The target was a fungal-type protein kinase domain-containing protein from Polyporaceae, possibly a single domain of it, with the sequence: MAISADAFENGYLLQPGTIFAALCDTGDLGKYHWLLYLCITRRTGYKFHATNQMGSIPWKYEYGPWDGPQSQRCITLTPIGRVEDWGVRSPQACVDDLHSILRNIPLTTPAVDKTTHDRFTCRTWFRAAIRKMDGMQKYVQCPDVDMLEEKLAKMAMAAELMNARDNALANPPTRIMKPTEFAAAWD

The starting design was a 63-residue minibinder: SDEQDAADDAFLQSALRLTQLRFRVRNGEDDDPENVERVRSADWDAIAERIAAIYDSLEAGMR

The predicted pose of the binder on its target:
């Protein structure tokens, strides 16, 4: 089995047990769909998000298998955390635990965000999810969700604009980003 | 630096707005001669280079 040069350069960024922020194309330049992604293998993982399917249904929490790295809609995957006991419990047990935490996040704009975010969206759900995990000292450590959001959006915007410069690649690649300084795993 | 980060943010926002305008012009959704000329006269190679530089700096900004 041969490991590609890209895998060597970014192999630590697709490590099983890593939690990523996924920012995906919505069809509107500069606007993204925000998800959490738990990497299980280089080809498999689970997404977790609030979705209204681009306005076609009421907001709901959804999770399930998803190939973020190969997704044509995913712009960036940025590592923001890790399952701390990866390898001790089965991958499904880790998915179930993360799901048990995330399924309980209210589908309403967090009170602390109401002055800066005018309605509930997948992004305000993502902010609540990050705060929940940070507060529980599990999976994602992020003392300042505003800085994390700003950095993730800037990275996705730059990537999206690079993809669009020649009236777009037919299938722009998902970009596996290096870790940001604004989020990390718990030790 | 904070000053460089603010400059990069302002540039990315300007590039976003100009890219949105380019799509509208190409799609026939904006035919204002001033907007058409803004899209035609822009140095898209220079814009692309600066976007790539910002992207590269964001990938390296780990601590």
């Amino acid at each position: 089995m041969a490991i590609s040069a890209d895998a060597f350069e970014n192999g630590y960024l697709l490590q099983p047990g890593t939690i990523f922020a996924a920012l995906c194309d919505t069809g509107d330049l500069g606007k993204y769909h925000w998800l959490l992604y738990l990497c299980i293998t280089r080809r498999t993982g689970y997404k977790f998000h609030a979705t209204n399917q681009m306005g076609s249904i009421p907001w709901k929490y959804e999770y399930g298998p998803w190939d973020g790295p190969q997704s044509q809609r995913c712009i960036t995957l940025t590592p923001i955390g890790r399952v701390e006991d990866w390898g001790v419990r089965s991958p499904q047990a880790c998915v179930d635990d993360l799901h048990s935490i995330l399924r309980n996040i209210p589908l309403t704009t967090p009170a602390v965000d109401k002055t800066t975010h005018d309605r509930f969206t997948c992004r305000t759900w993502f902010r609540a999810a990050i705060r929940k995990m940070d507060g529980m000292q599990k999976y994602v450590q992020c003392p300042d969700v505003d800085m994390l959001e700003e950095k993730l959006a800037k990275m996705a915007m730059a990537a999206e604009l690079m993809n669009a410069r020649d009236n777009a690649l037919a299938n722009p690649p998902t970009r596996i980003m290096k870790p940001t300084e604004f989020a990390a795993a718990w030790d | 630096s904070d000053e460089q980060d603010a400059a990069d943010d302002a540039f990315l926002q300007s590039a976003l707005r100009l890219t949105q305008l380019r799509f509208r012009v190409r799609n026939g959704e904006d035919d204002d001669p001033e907007n058409v000329e803004r899209v035609r006269s822009a140095d898209w190679d220079a814009i692309a280079e600066r976007i790539a530089a910002i992207y590269d700096s964001l990938e390296a900004g780990m601590r």

All structures here were modelled, so every effect on binding is a prediction and not a measurement.

The site centred on the target helix running through K151 to R165, flanked by a loop at L29 and G30 and a strand at R175 to M177. From the binder's first helix, D9 formed a salt bridge with target K154, while L12, L16, T19, Q20 and F23 lay across the helix and loop. From its third helix, A48, I51, Y55 and L58 covered a largely nonpolar surface that included target M155, A158, L161 and M162. Each step mutated the parent sequence, the best design up to that point, and was judged against it.

Step 1 combined L12I, F23L and G61L, and predicted binding was greatly reduced. In the parent, L12 had packed against target K154 and A158, F23 had rested on target L29, and G61, in the binder's short terminal strand, had only grazed the target. The variant could not be placed with confidence, and the loss could not be assigned to any one mutation.

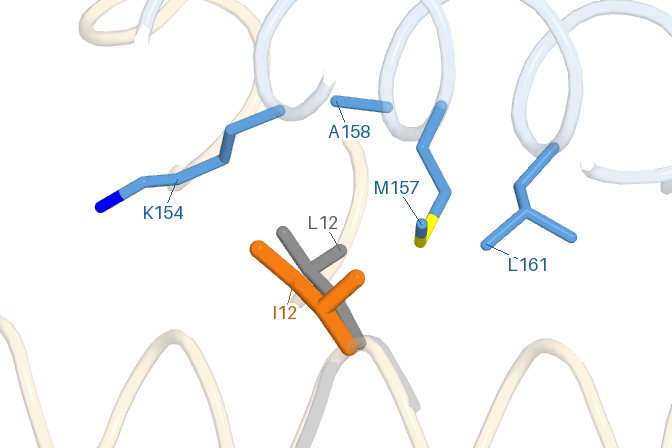
L12I beside target K154, M157, A158 and L161, with the old side chain gray, the new one orange and target residues blue. Dashes in these pictures mark polar contacts in a single prediction; the text counts only contacts that most of the models share.

Step 2 made M62E, which left predicted binding essentially unchanged. The methionine had lain against target K178 and P179, whereas the glutamate found no steady partner. Elsewhere, binder Q13 reached target M157 and Y55 gained a hydrogen bond to target R175, while I51 left target A158. Either the methionine had contributed little or these changes compensated for it. The parent was retained.

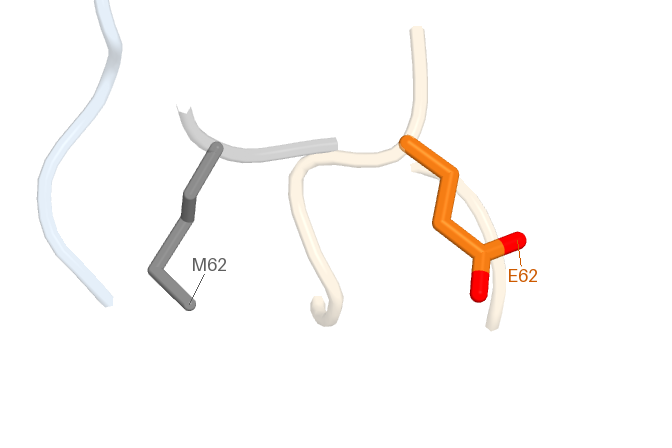
M62E, with no target residue close enough to be drawn.

With L58A in step 3, the modelled interaction became weaker. This third-helix leucine had packed against target M155 and the side chains of K151 and K154, whose long hydrocarbon stems can serve as nonpolar surface. No reliable pose emerged for the variant, but a lone methyl group was probably too short to cover that patch.

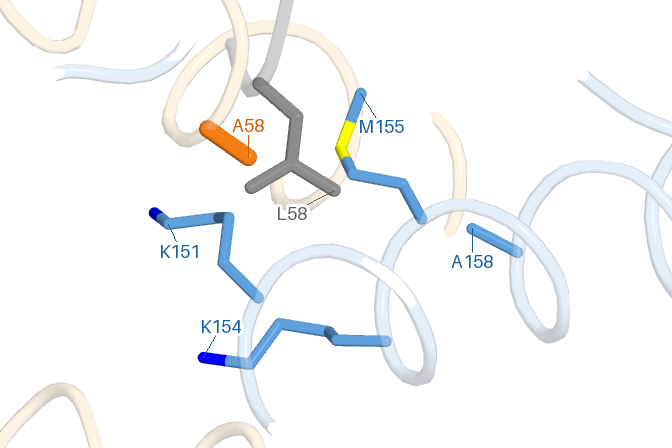
L58A with target K151, K154, M155 and A158.

Step 4 introduced L12R and produced a large predicted loss, with no dependable binding arrangement. Arginine put a long, positively charged side chain where leucine had fitted against target A158 and the likewise positive K154. Poorer packing and charge repulsion were both plausible causes.

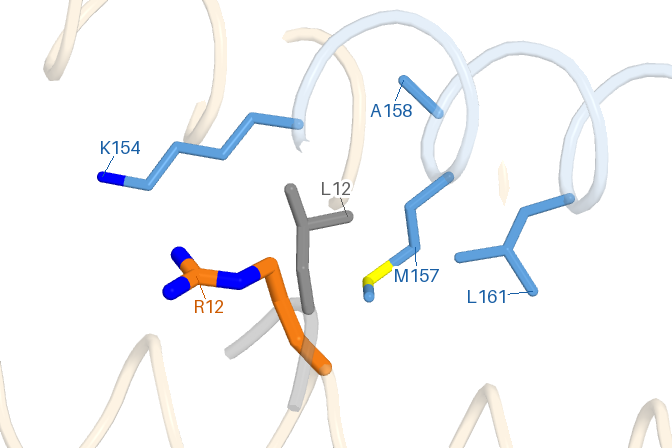
L12R with target K154, M157, A158 and L161.

In step 5, D5F, D9N and L16R together gave much lower predicted affinity and an uncertain pose. D5 had hardly touched the target, but D9 had supplied the salt bridge to target K154, which neutral asparagine cannot form. L16 had nestled against target L29, G30 and M157, an unpromising environment for a charge. Either change could have been costly, although the step did not separate the three.

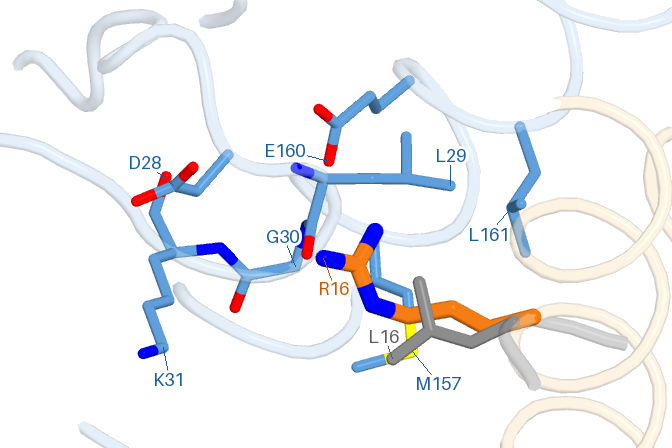
L16R among target residues including L29, G30, M157 and L161.

Step 6 replaced the terminal residue, R63Y, and predicted binding improved. The arginine had made no steady contact, whereas the tyrosine packed against target L14, suggesting that its ring anchored the tail on a new nonpolar patch. The pose also shifted. Binder Q13 met target M157, Y55 hydrogen-bonded to target R175, and S57 gained a backbone hydrogen bond to target K178. In exchange, binder R26 lost its hydrogen bond to target N167, and I51 and L58 drew away from target A158 and K151, respectively. This variant became the parent sequence.

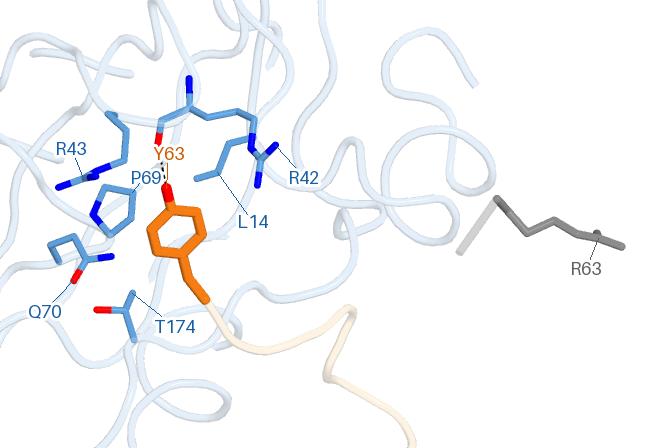
R63Y with target L14, R42, R43, P69, Q70 and T174.

Step 7 brought in three aromatic residues, L12Y, A15Y and I51F, and predicted affinity was lower. The binder adopted a different pose, in which Y15 packed against target L29 and L161, where alanine had only brushed L161. However, position 12 lost its hold on target M157 and A158, and position 51 kept target L161 but lost M162. The rings may collectively have been too bulky for the original fit.

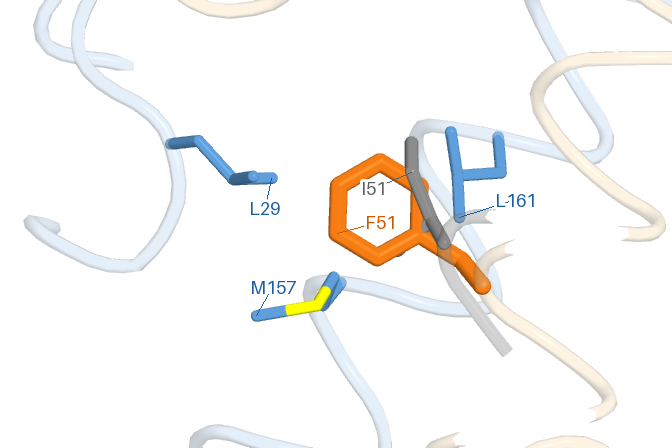
I51F with target L29, M157 and L161.

The modelled interaction became far weaker when step 8 combined L12F, Q20F and F23V, and the binder's position was left in doubt. Phenylalanine enlarged position 12, which faced target M157 and A158. At position 20 it removed the amide that had hydrogen-bonded to the backbone of target L29, while valine shortened the neighbouring contact with that leucine. Their separate costs remained unknown.

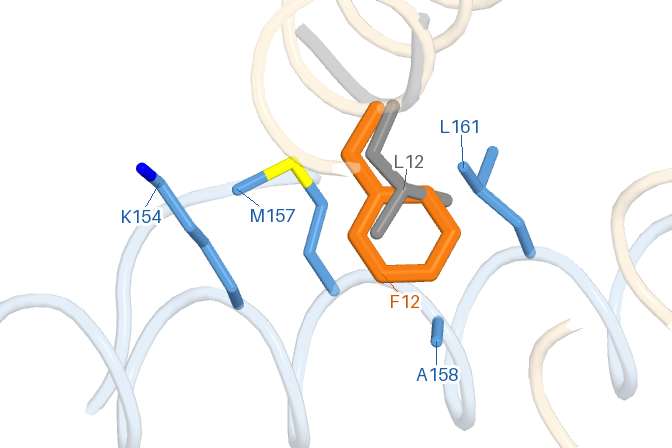
L12F with target K154, M157, A158 and L161.

Step 9 made G61M alone, for a large predicted loss. The glycine had only skimmed target L13 and I176, and the variant had no trustworthy pose, so the contacts offered little explanation. Glycine can approach closely and adopt backbone angles unfavorable to other residues, and the tail may have needed either property. That would also fit the result with G61L in step 1.

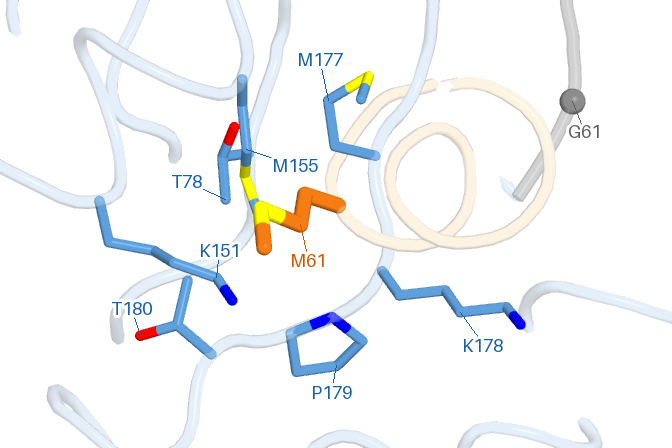
G61M among target residues including M155, M177, K178 and P179.

After L58I, E59D and A60L in step 10, predicted binding was sharply reduced and no pose was convincing. In the parent, L58 had packed on target M155, E59 had made only glancing contacts, and A60 had lain against target I176, M177 and K178. The backbones of L58 and A60 had also hydrogen-bonded to those of target K178 and I176, respectively. Branching near the backbone at 58 or extra bulk at 60 might have disturbed this close pairing, though no mutation was isolated.

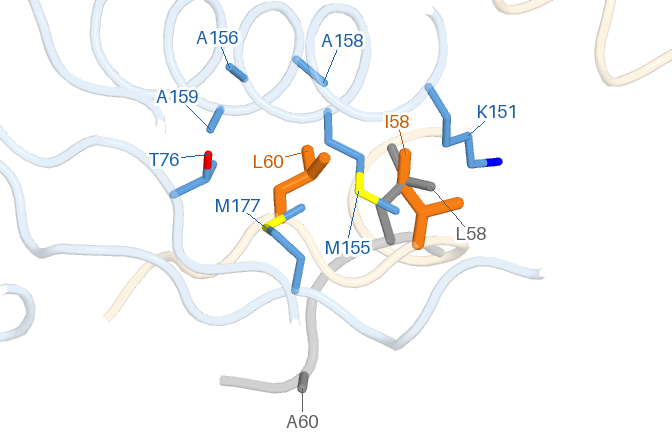
A60L and L58I among target residues including K151, M155, A159 and M177.

Step 11, L16F, gave much lower predicted affinity. Leucine had fitted against target L29, G30 and M157, but with phenylalanine the complex could not be modelled confidently. Since both residues are hydrophobic, shape was the likelier problem, with the broad, rigid ring unable to sit in the same space.

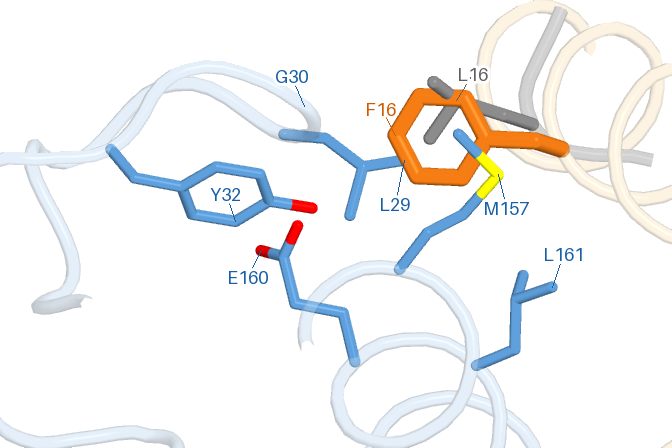
L16F with target L29, G30, Y32, M157, E160 and L161.

Step 12 combined Y55R, L58Q and M62Q, and the modelled interaction was much weaker, without a settled pose. Y55 had spanned target A158, A159, M162, R175 and M177 and hydrogen-bonded to R175. Arginine brought a like charge to that residue, and glutamine at 58 offered a polar group to target M155. M62 had scarcely touched target L13, so the other two mutations were the more probable causes.

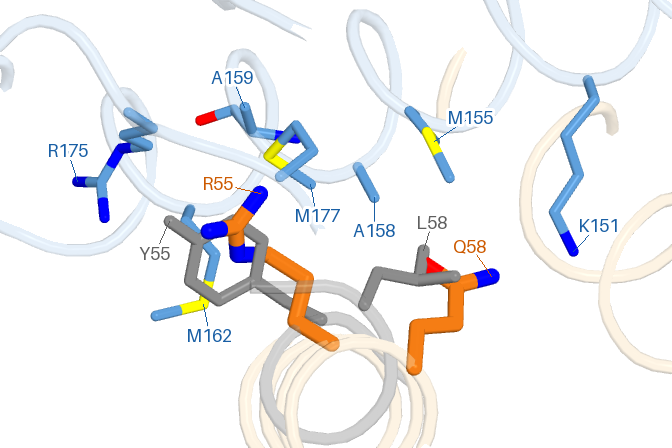
Y55R and L58Q among target residues including M155, A158, M162, R175 and M177.

In step 13, E59A produced a large predicted gain. The glutamate, in the loop after the third helix, had only brushed target residues R175 to K178, forming no salt bridge despite the two positive charges there. Alanine packed directly against target M177. A small nonpolar group presumably let the loop settle without the cost of drawing a carboxylate out of water. The mutation joined R63Y in the parent sequence.

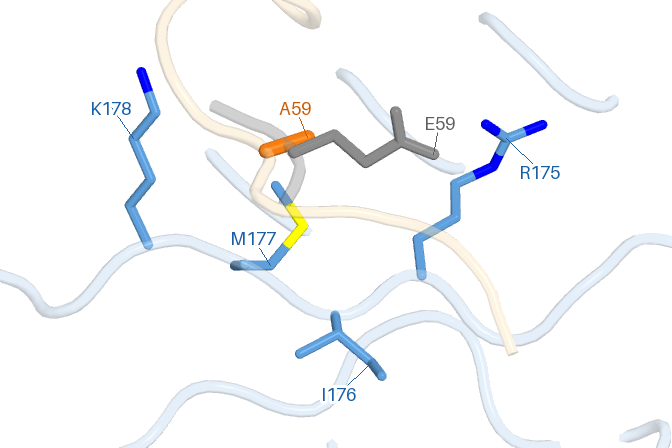
E59A with target R175, I176, M177 and K178.

Step 14 made F23L, and predicted affinity stayed about the same. Leucine barely reached target L29, against which the phenylalanine had packed, so that contact appeared to matter little. This pointed toward L12I or G61L as the source of the loss in step 1, although the parent had since changed. F23 was kept.

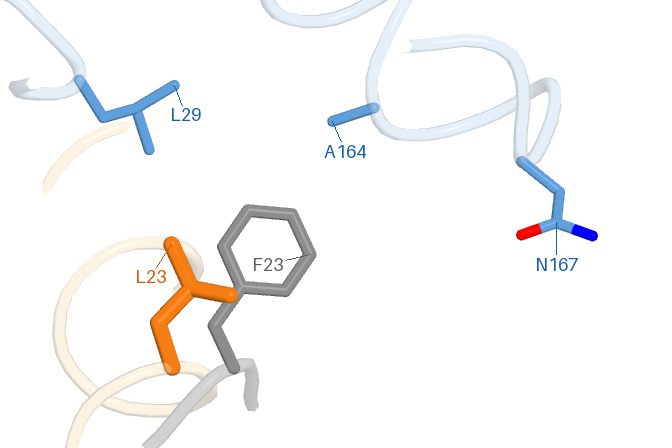
F23L with target L29, A164 and N167.

Step 15 combined A48W, I51L and S57D in the third helix, and predicted binding improved. Tryptophan packed against target R165, as alanine had, but offered a broad ring of the kind that pairs well with arginine. L51 kept the contacts with target L161 and M162 and added A158. D57 preserved the backbone hydrogen bond to target K178 while placing a negative charge near it, and binder F23 gained a contact with target L169. The three mutations shared the credit and were all carried forward.

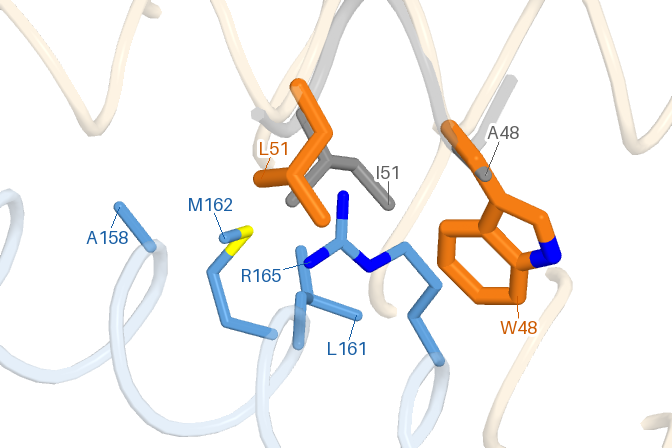
I51L and A48W with target A158, L161, M162 and R165.

The best design overall thus carried A48W, I51L, S57D, E59A and R63Y. It had a confidently modelled interface and far higher predicted affinity than the starting design: SDEQDAADDAFLQSALRLTQLRFRVRNGEDDDPENVERVRSADWDAIWERLAAIYDDLAAGMY

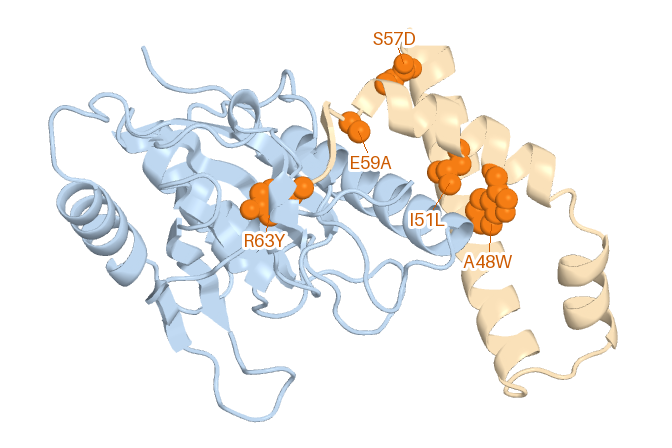
The final complex, with the target pale blue, the binder pale orange and side chains that differ from the start shown as orange spheres.

The predictions favored a binder that covered the target's nonpolar helix face with closely fitted side chains. Leucine suited binder positions 12, 16 and 58, and tyrosine at 55 combined broad packing with a hydrogen bond to target R175. W48 and L51 were favored as a group with D57. The polar contacts of D9 with target K154 and Q20 with the backbone of target L29 were retained, though never tested alone, while positions 23 and 62 each tolerated a substitution.

Along the target's strand, the models favored small residues, A59, A60 and G61, with the last two hydrogen-bonded to the backbone of target I176, followed by an aromatic Y63 against target L14, P69 and Q70. The clearest things to avoid were a positive charge at 12, an aromatic ring at 16, truncation at 58, an unpaired acid at 59 and a bulky side chain at 61.